Designing an antibody Fv against a HipA N-terminal domain

Target sequence: MGRKVNVFMFGKLAGTIEEFNDQFAFTYSDNYKGKSVSLSLPIAQKTHLSKELHPYFTGLIPEGWLKKRFSEIQKIDERDTFGLLSANGADLLGAITVLPYVREHDSAKQVINT

Starting Fv: VH: QVQLQQSGPELVRPGASVKMSCKASGYTFTIYLMHWVKQRPGQALEWIGMIDPSNGASTLNQKFRGKATLNVDKSSNTAYMQLSSLTSEDSAVYYCARWEDDGDYWGQGTTLTVSS VL: DIQMTQSPASLSASVGETVTITCRASENIQYDLTWYQQKQGKSPQLLVYNADDLAEGVPSRFSGSGSGTQFSLKINSLQPEDFGGYFCQHTSVVRRTFGGGTKLEVK

The target is a HipA N-terminal domain-containing protein from Gammaproteobacteria. The site spans strands carrying K4, E18, F20, Q23, T47 and L49, and loops carrying Q45, K46 and R103. Numbering is sequential along each chain, without an antibody numbering scheme. Every structure and binding verdict here is computed, not measured. Each candidate is built from, and compared with, the current lead, initially the starting Fv.

We begin with heavy-chain M50W/S58Q and light-chain V93N. M50 rests against target F20 and L49, the S58 backbone hydrogen-bonds to target Q23, and V93 contacts target E18. The candidate is a far poorer predicted binder. It cannot be placed reliably, though tryptophan may be too bulky between those hydrophobic residues.

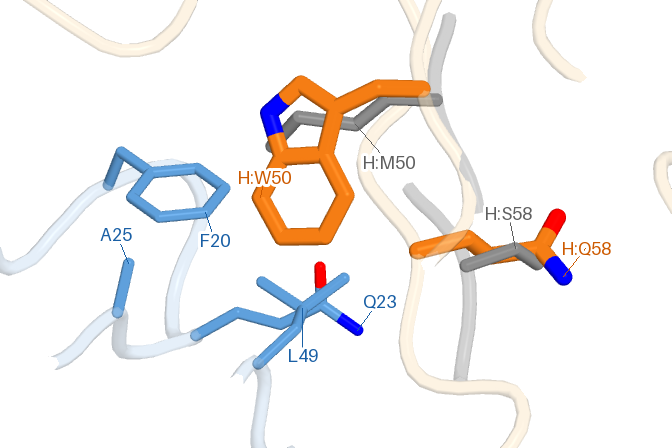
Heavy-chain M50W/S58Q overlaid on the lead's pose near target F20, Q23 and L49, with old side chains gray, new ones orange and target residues blue. Only one of the repeated predictions is pictured each time, with dashes for its possible hydrogen bonds; the discussion ignores those that don't recur across predictions.

Light-chain Y31F/R95P alters a tyrosine lying against target R103 and an arginine grazing target N21. The pair is predicted to be strongly deleterious. Its pose is uncertain, but proline might distort CDR-L3.

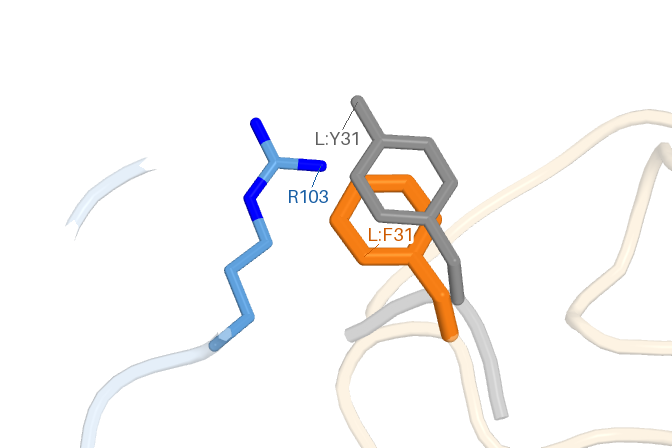
Light-chain Y31F overlaid on the lead's pose beside target R103.

Next come heavy-chain D52P/S54P and light-chain Y31V, again changing the neighbor of target R103. D52 and S54 hydrogen-bond to target Q45, and D52 also to the target L49 backbone. The candidate comes out far behind in the prediction. No dependable pose emerges, and proline side chains cannot supply those bonds.

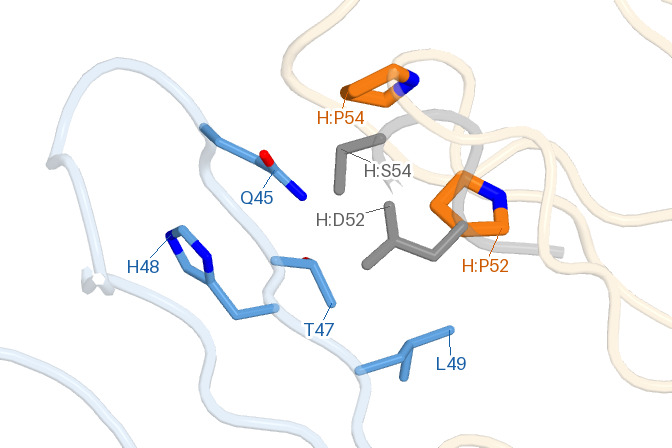
Heavy-chain D52P/S54P near target Q45 and L49.

Heavy-chain S54G/D101A replaces that serine and an aspartate that forms a salt bridge with target K46 while sitting near the like-charged target D30. This is predicted to be damaging, and placement is unclear. Losing polar bonds may outweigh any relief from repulsion.

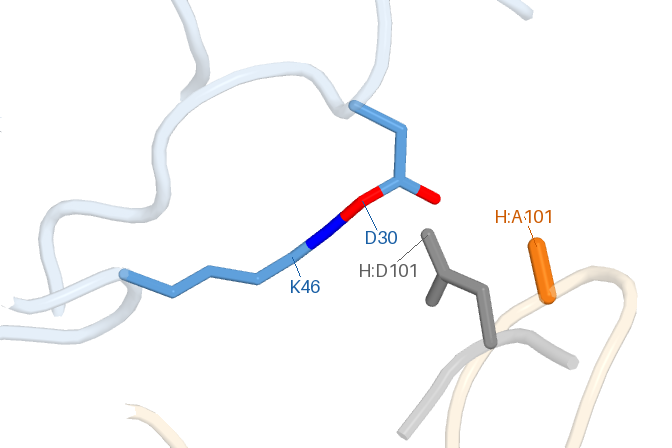
Heavy-chain D101A beside target D30 and K46.

Heavy-chain I31F/D52N changes an isoleucine touching target A44 and Q45, along with the hydrogen-bonding aspartate. The result is a much poorer predicted binder. With no trustworthy pose, added bulk and lost charge both remain possible causes.

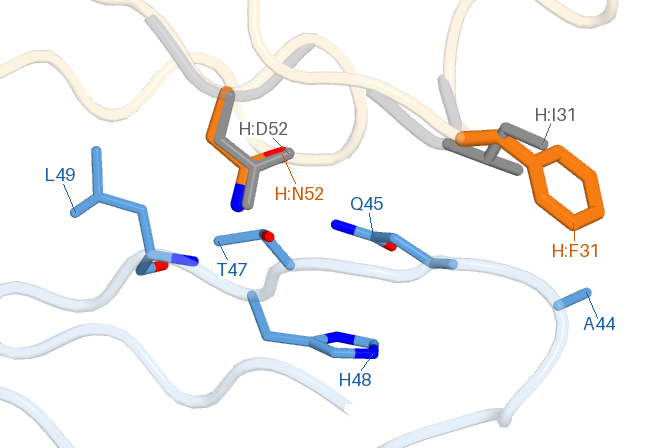
Heavy-chain I31F/D52N overlaid on the lead's pose near target A44, Q45 and L49.

Light-chain V93W/V94N replaces two valines at target E18, where V94 makes a backbone hydrogen bond while also contacting target F20. The prediction puts it far behind. The binding mode is unresolved, though polar asparagine may suit the phenyl ring poorly.

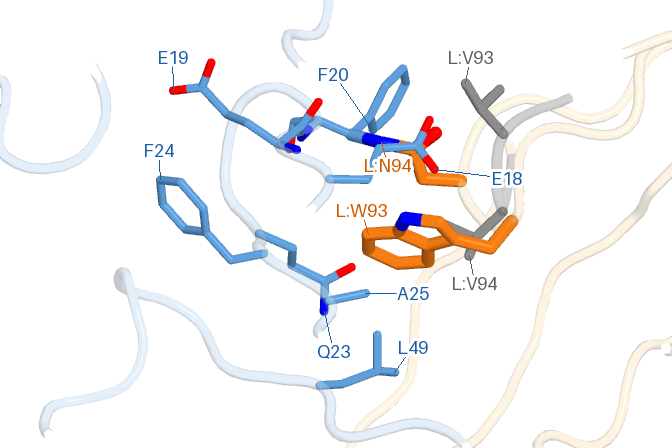
Light-chain V93W/V94N near target E18 and F20.

Heavy-chain L33V/S58T is combined with light-chain R95D. L33 leans on target T47, S58 bonds to target Q23, and R95 brushes target N21. Together they are predicted to be very damaging. No clear pose is found, but valine may be too short to reach T47.

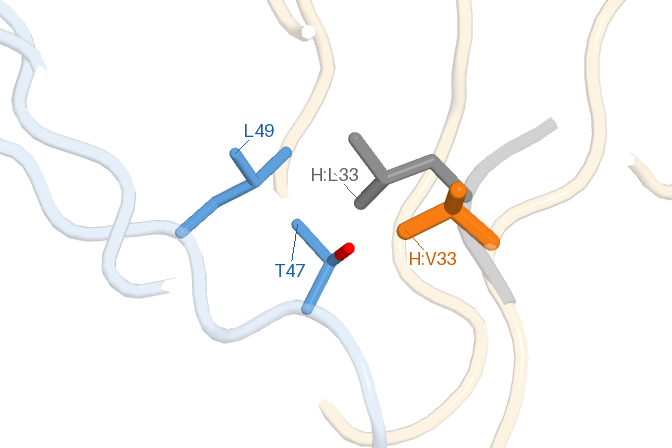
Heavy-chain L33V near target T47 and L49.

Heavy-chain A57G and light-chain D32G remove a methyl group against target L49 and a carboxylate just reaching target Y101. This candidate is a far poorer predicted binder, with uncertain placement. The glycines may sacrifice packing and loosen their loops.

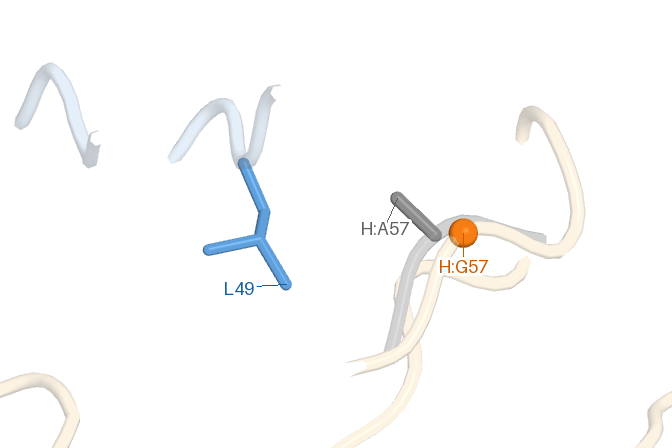
Heavy-chain A57G overlaid on the lead's pose beside target L49.

Heavy-chain L33N/S58W with light-chain D32F revisits the residues facing target T47, Q23 and Y101, respectively. The combination is predicted to be severely deleterious. Without a credible pose, we cannot separate the lost leucine from the added rings.

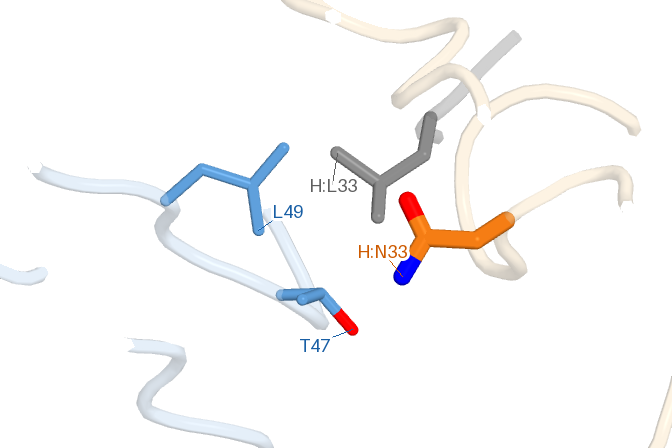
Heavy-chain L33N near target T47 and L49.

Light-chain Y31D/V94L changes the tyrosine against target R103 and the valine at target E18 and F20. It is predicted to be beneficial and becomes the current lead. D31 forms a salt bridge with R103, while L94 keeps the backbone bond and contacts both E18 and F20. Heavy-chain L33 gains target L49, and heavy-chain T59 trades its hydrogen bond from target Q23 to D22, losing F20. Charge pairing or fuller hydrophobic packing could explain the gain.

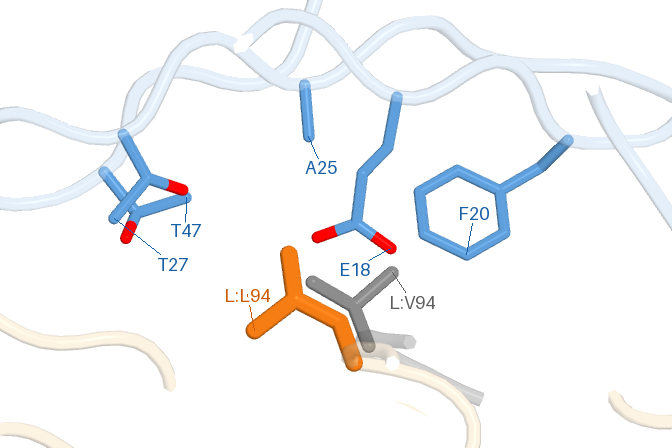
Light-chain V94L near target E18 and F20.

Heavy-chain L33N now joins light-chain D32K/R95P. L33 contacts target T47 and L49, D32 skims target Y101 and R103, and R95 lies against target F20. The candidate falls far behind in the prediction. Its pose is unreliable, but lysine might repel R103, and asparagine gives up hydrophobic surface.

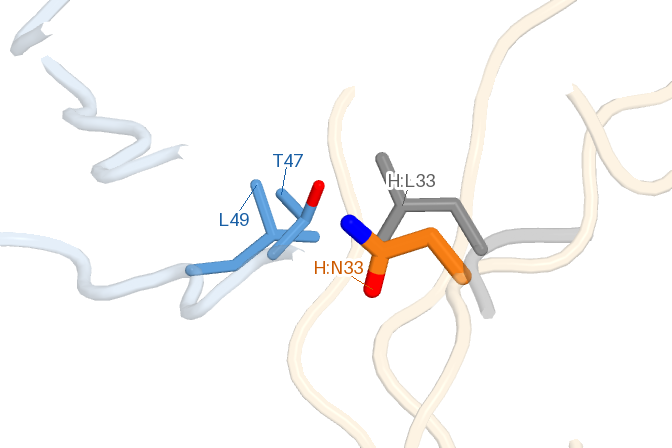
Heavy-chain L33N beside target T47 and L49.

Heavy-chain A57V and light-chain V93T/R95Y alter an alanine on target L49, a valine grazing target E18 and the arginine on target F20. The set is predicted to be advantageous and is carried forward as the current lead. V57 reaches target L49, S50 and K51, T93 remains peripheral, and Y95 contacts F20. Heavy-chain T59 recovers F20 and its bond to target Q23. Broader packing and an aromatic partner for F20 plausibly help, though neither is tested alone.

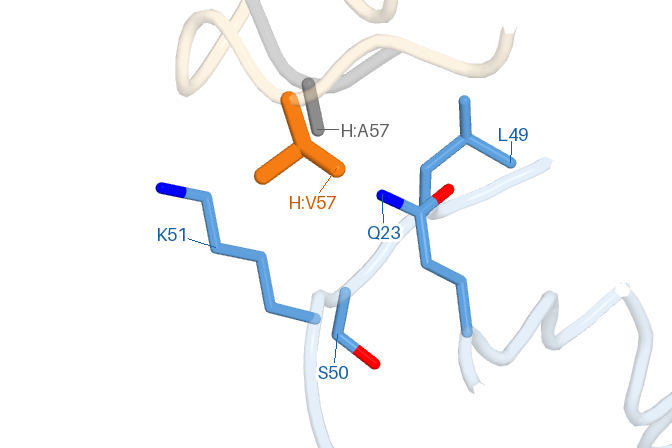
Heavy-chain A57V beside target L49, S50 and K51.

Heavy-chain D52L/S54N changes the residues hydrogen-bonded to target Q45 and, through D52, the target L49 backbone. It is a much poorer predicted binder. L52 contacts target H48 and L49, and N54 touches Q45, but the hydrogen bonds vanish. Heavy-chain L33 and M50 also lose L49, suggesting that the polar bonds help seat the surrounding residues.

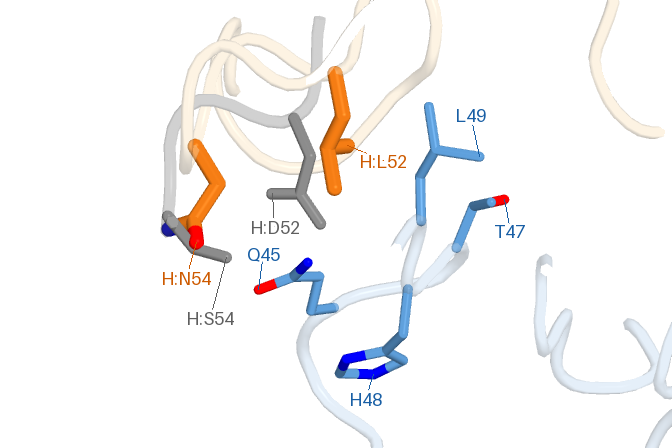
Heavy-chain D52L/S54N near target Q45, H48 and L49.

Heavy-chain D52W/E100Q replaces the same aspartate and a glutamate scarcely touching target K46. This is predicted to be highly damaging. No convincing pose results, and tryptophan probably cannot fit where the small carboxylate sits.

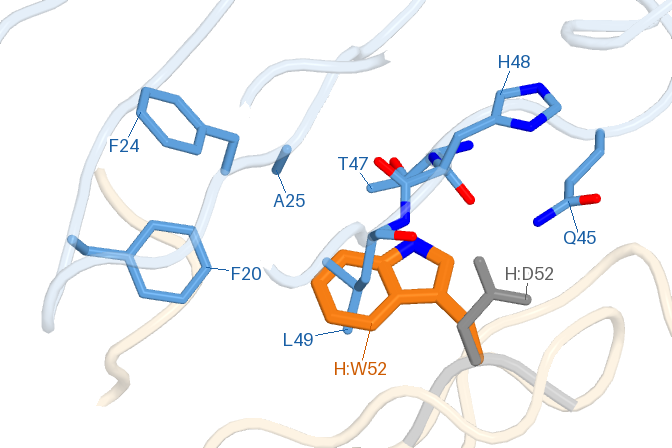
Heavy-chain D52W overlaid on the lead's pose near target Q45, H48 and L49.

Heavy-chain T30R/T59V comes with light-chain S92T. T30 grazes target Q45, T59 contacts target F20 and hydrogen-bonds to target Q23, and S92 now only brushes target K4. The candidate comes out ahead in the prediction and becomes the current lead. R30 stays marginal, V59 rests against F20 and Q23, and the T92 backbone bonds to K4. That bond, or a more hydrophobic neighbor for F20, may offset the lost hydroxyl.

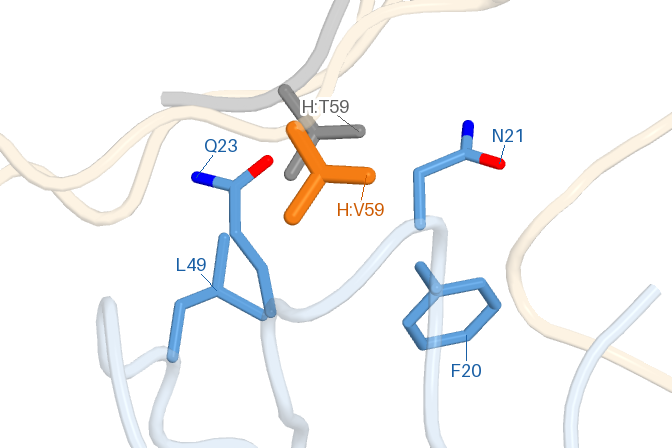
Heavy-chain T59V near target F20 and Q23.

Heavy-chain I31S and light-chain Q30D/L94V alter the isoleucine on target Q45, a glutamine hydrogen-bonded to target R103 and the leucine on target F20. They are predicted to be deleterious. S31 makes only faint contact, and light-chain D30 touches R103 without a salt bridge. V94 bonds to target E18 but loses F20, as does heavy-chain M50. Thinner hydrophobic packing is a likely contributor.

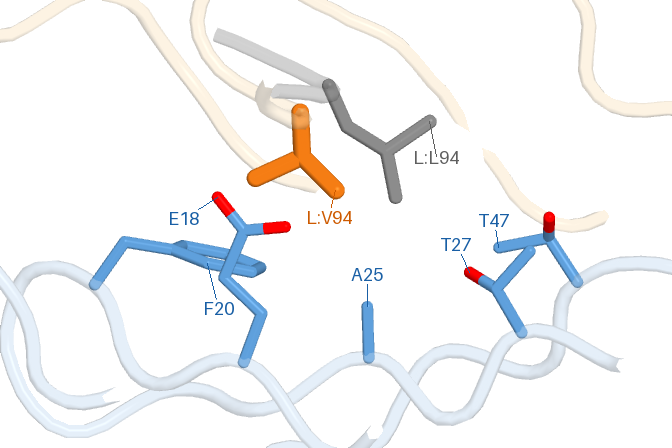
Light-chain L94V near target E18 and F20.

Heavy-chain I31L/D52N/V57I changes the isoleucine on target Q45, the aspartate bonded to target Q45 and L49, and the valine spanning target L49 to K51. The prediction leaves it far behind. L31 gains a backbone bond to target K46, but I57 keeps only L49, and both N52 and heavy-chain N55 lose their bonds to the L49 backbone. Disrupting that network probably matters, since asparagine swaps an acceptor oxygen for a donor group.

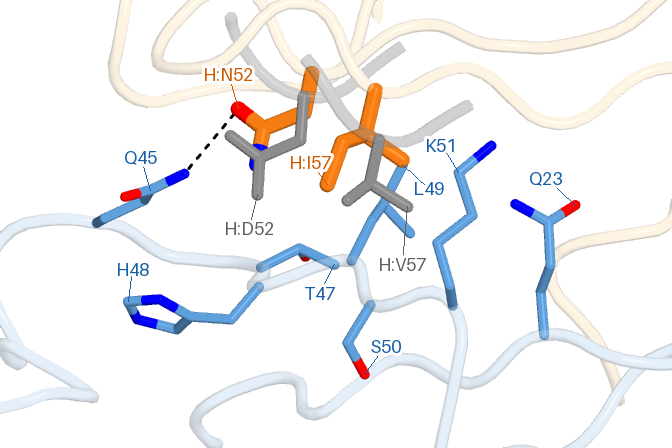
Heavy-chain D52N/V57I near target Q45, L49, S50 and K51.

The best design carries heavy-chain T30R/A57V/T59V and light-chain Y31D/S92T/V93T/V94L/R95Y. It is a far better predicted binder than the starting Fv, with a confidently modelled interface.

Final Fv: VH: QVQLQQSGPELVRPGASVKMSCKASGYTFRIYLMHWVKQRPGQALEWIGMIDPSNGVSVLNQKFRGKATLNVDKSSNTAYMQLSSLTSEDSAVYYCARWEDDGDYWGQGTTLTVSS VL: DIQMTQSPASLSASVGETVTITCRASENIQDDLTWYQQKQGKSPQLLVYNADDLAEGVPSRFSGSGSGTQFSLKINSLQPEDFGGYFCQHTTTLYRTFGGGTKLEVK

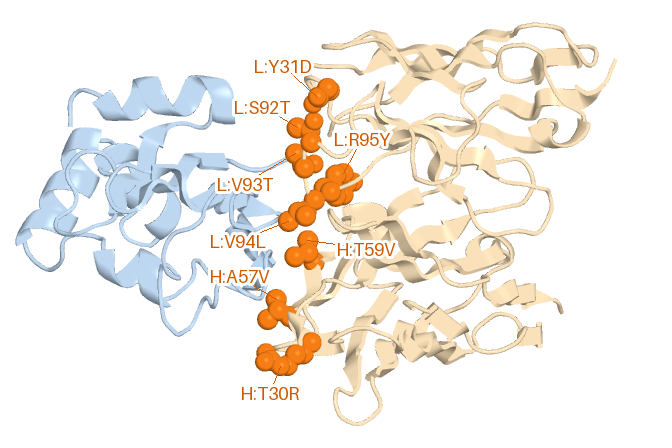
The final complex, with the target pale blue, the Fv pale orange and substituted side chains as orange spheres.

The predictions favor hydrophobic cover for target F20 and L49: heavy-chain L33, M50, V57 and V59, with light-chain L94 and Y95. Heavy-chain I31 similarly covers target Q45. Beside these, they favor small polar side chains, heavy-chain D52, S54 and N55, bonded to Q45 and the L49 backbone. Every candidate replacing D52 is a far poorer predicted binder.

At the edges, heavy-chain D101 pairs with target K46, light-chain Q30 bonds to target R103, and the backbones of heavy-chain S58 and light-chain T92 hold target Q23 and K4. The light-chain D31 salt bridge is absent from the final model, so its value is uncertain.

The predictions discourage prolines and glycines at the tested loop positions, tryptophan in CDR-H2, and shorter or polar replacements for heavy-chain L33. Because substitutions always come in groups, each single-position preference remains an inference.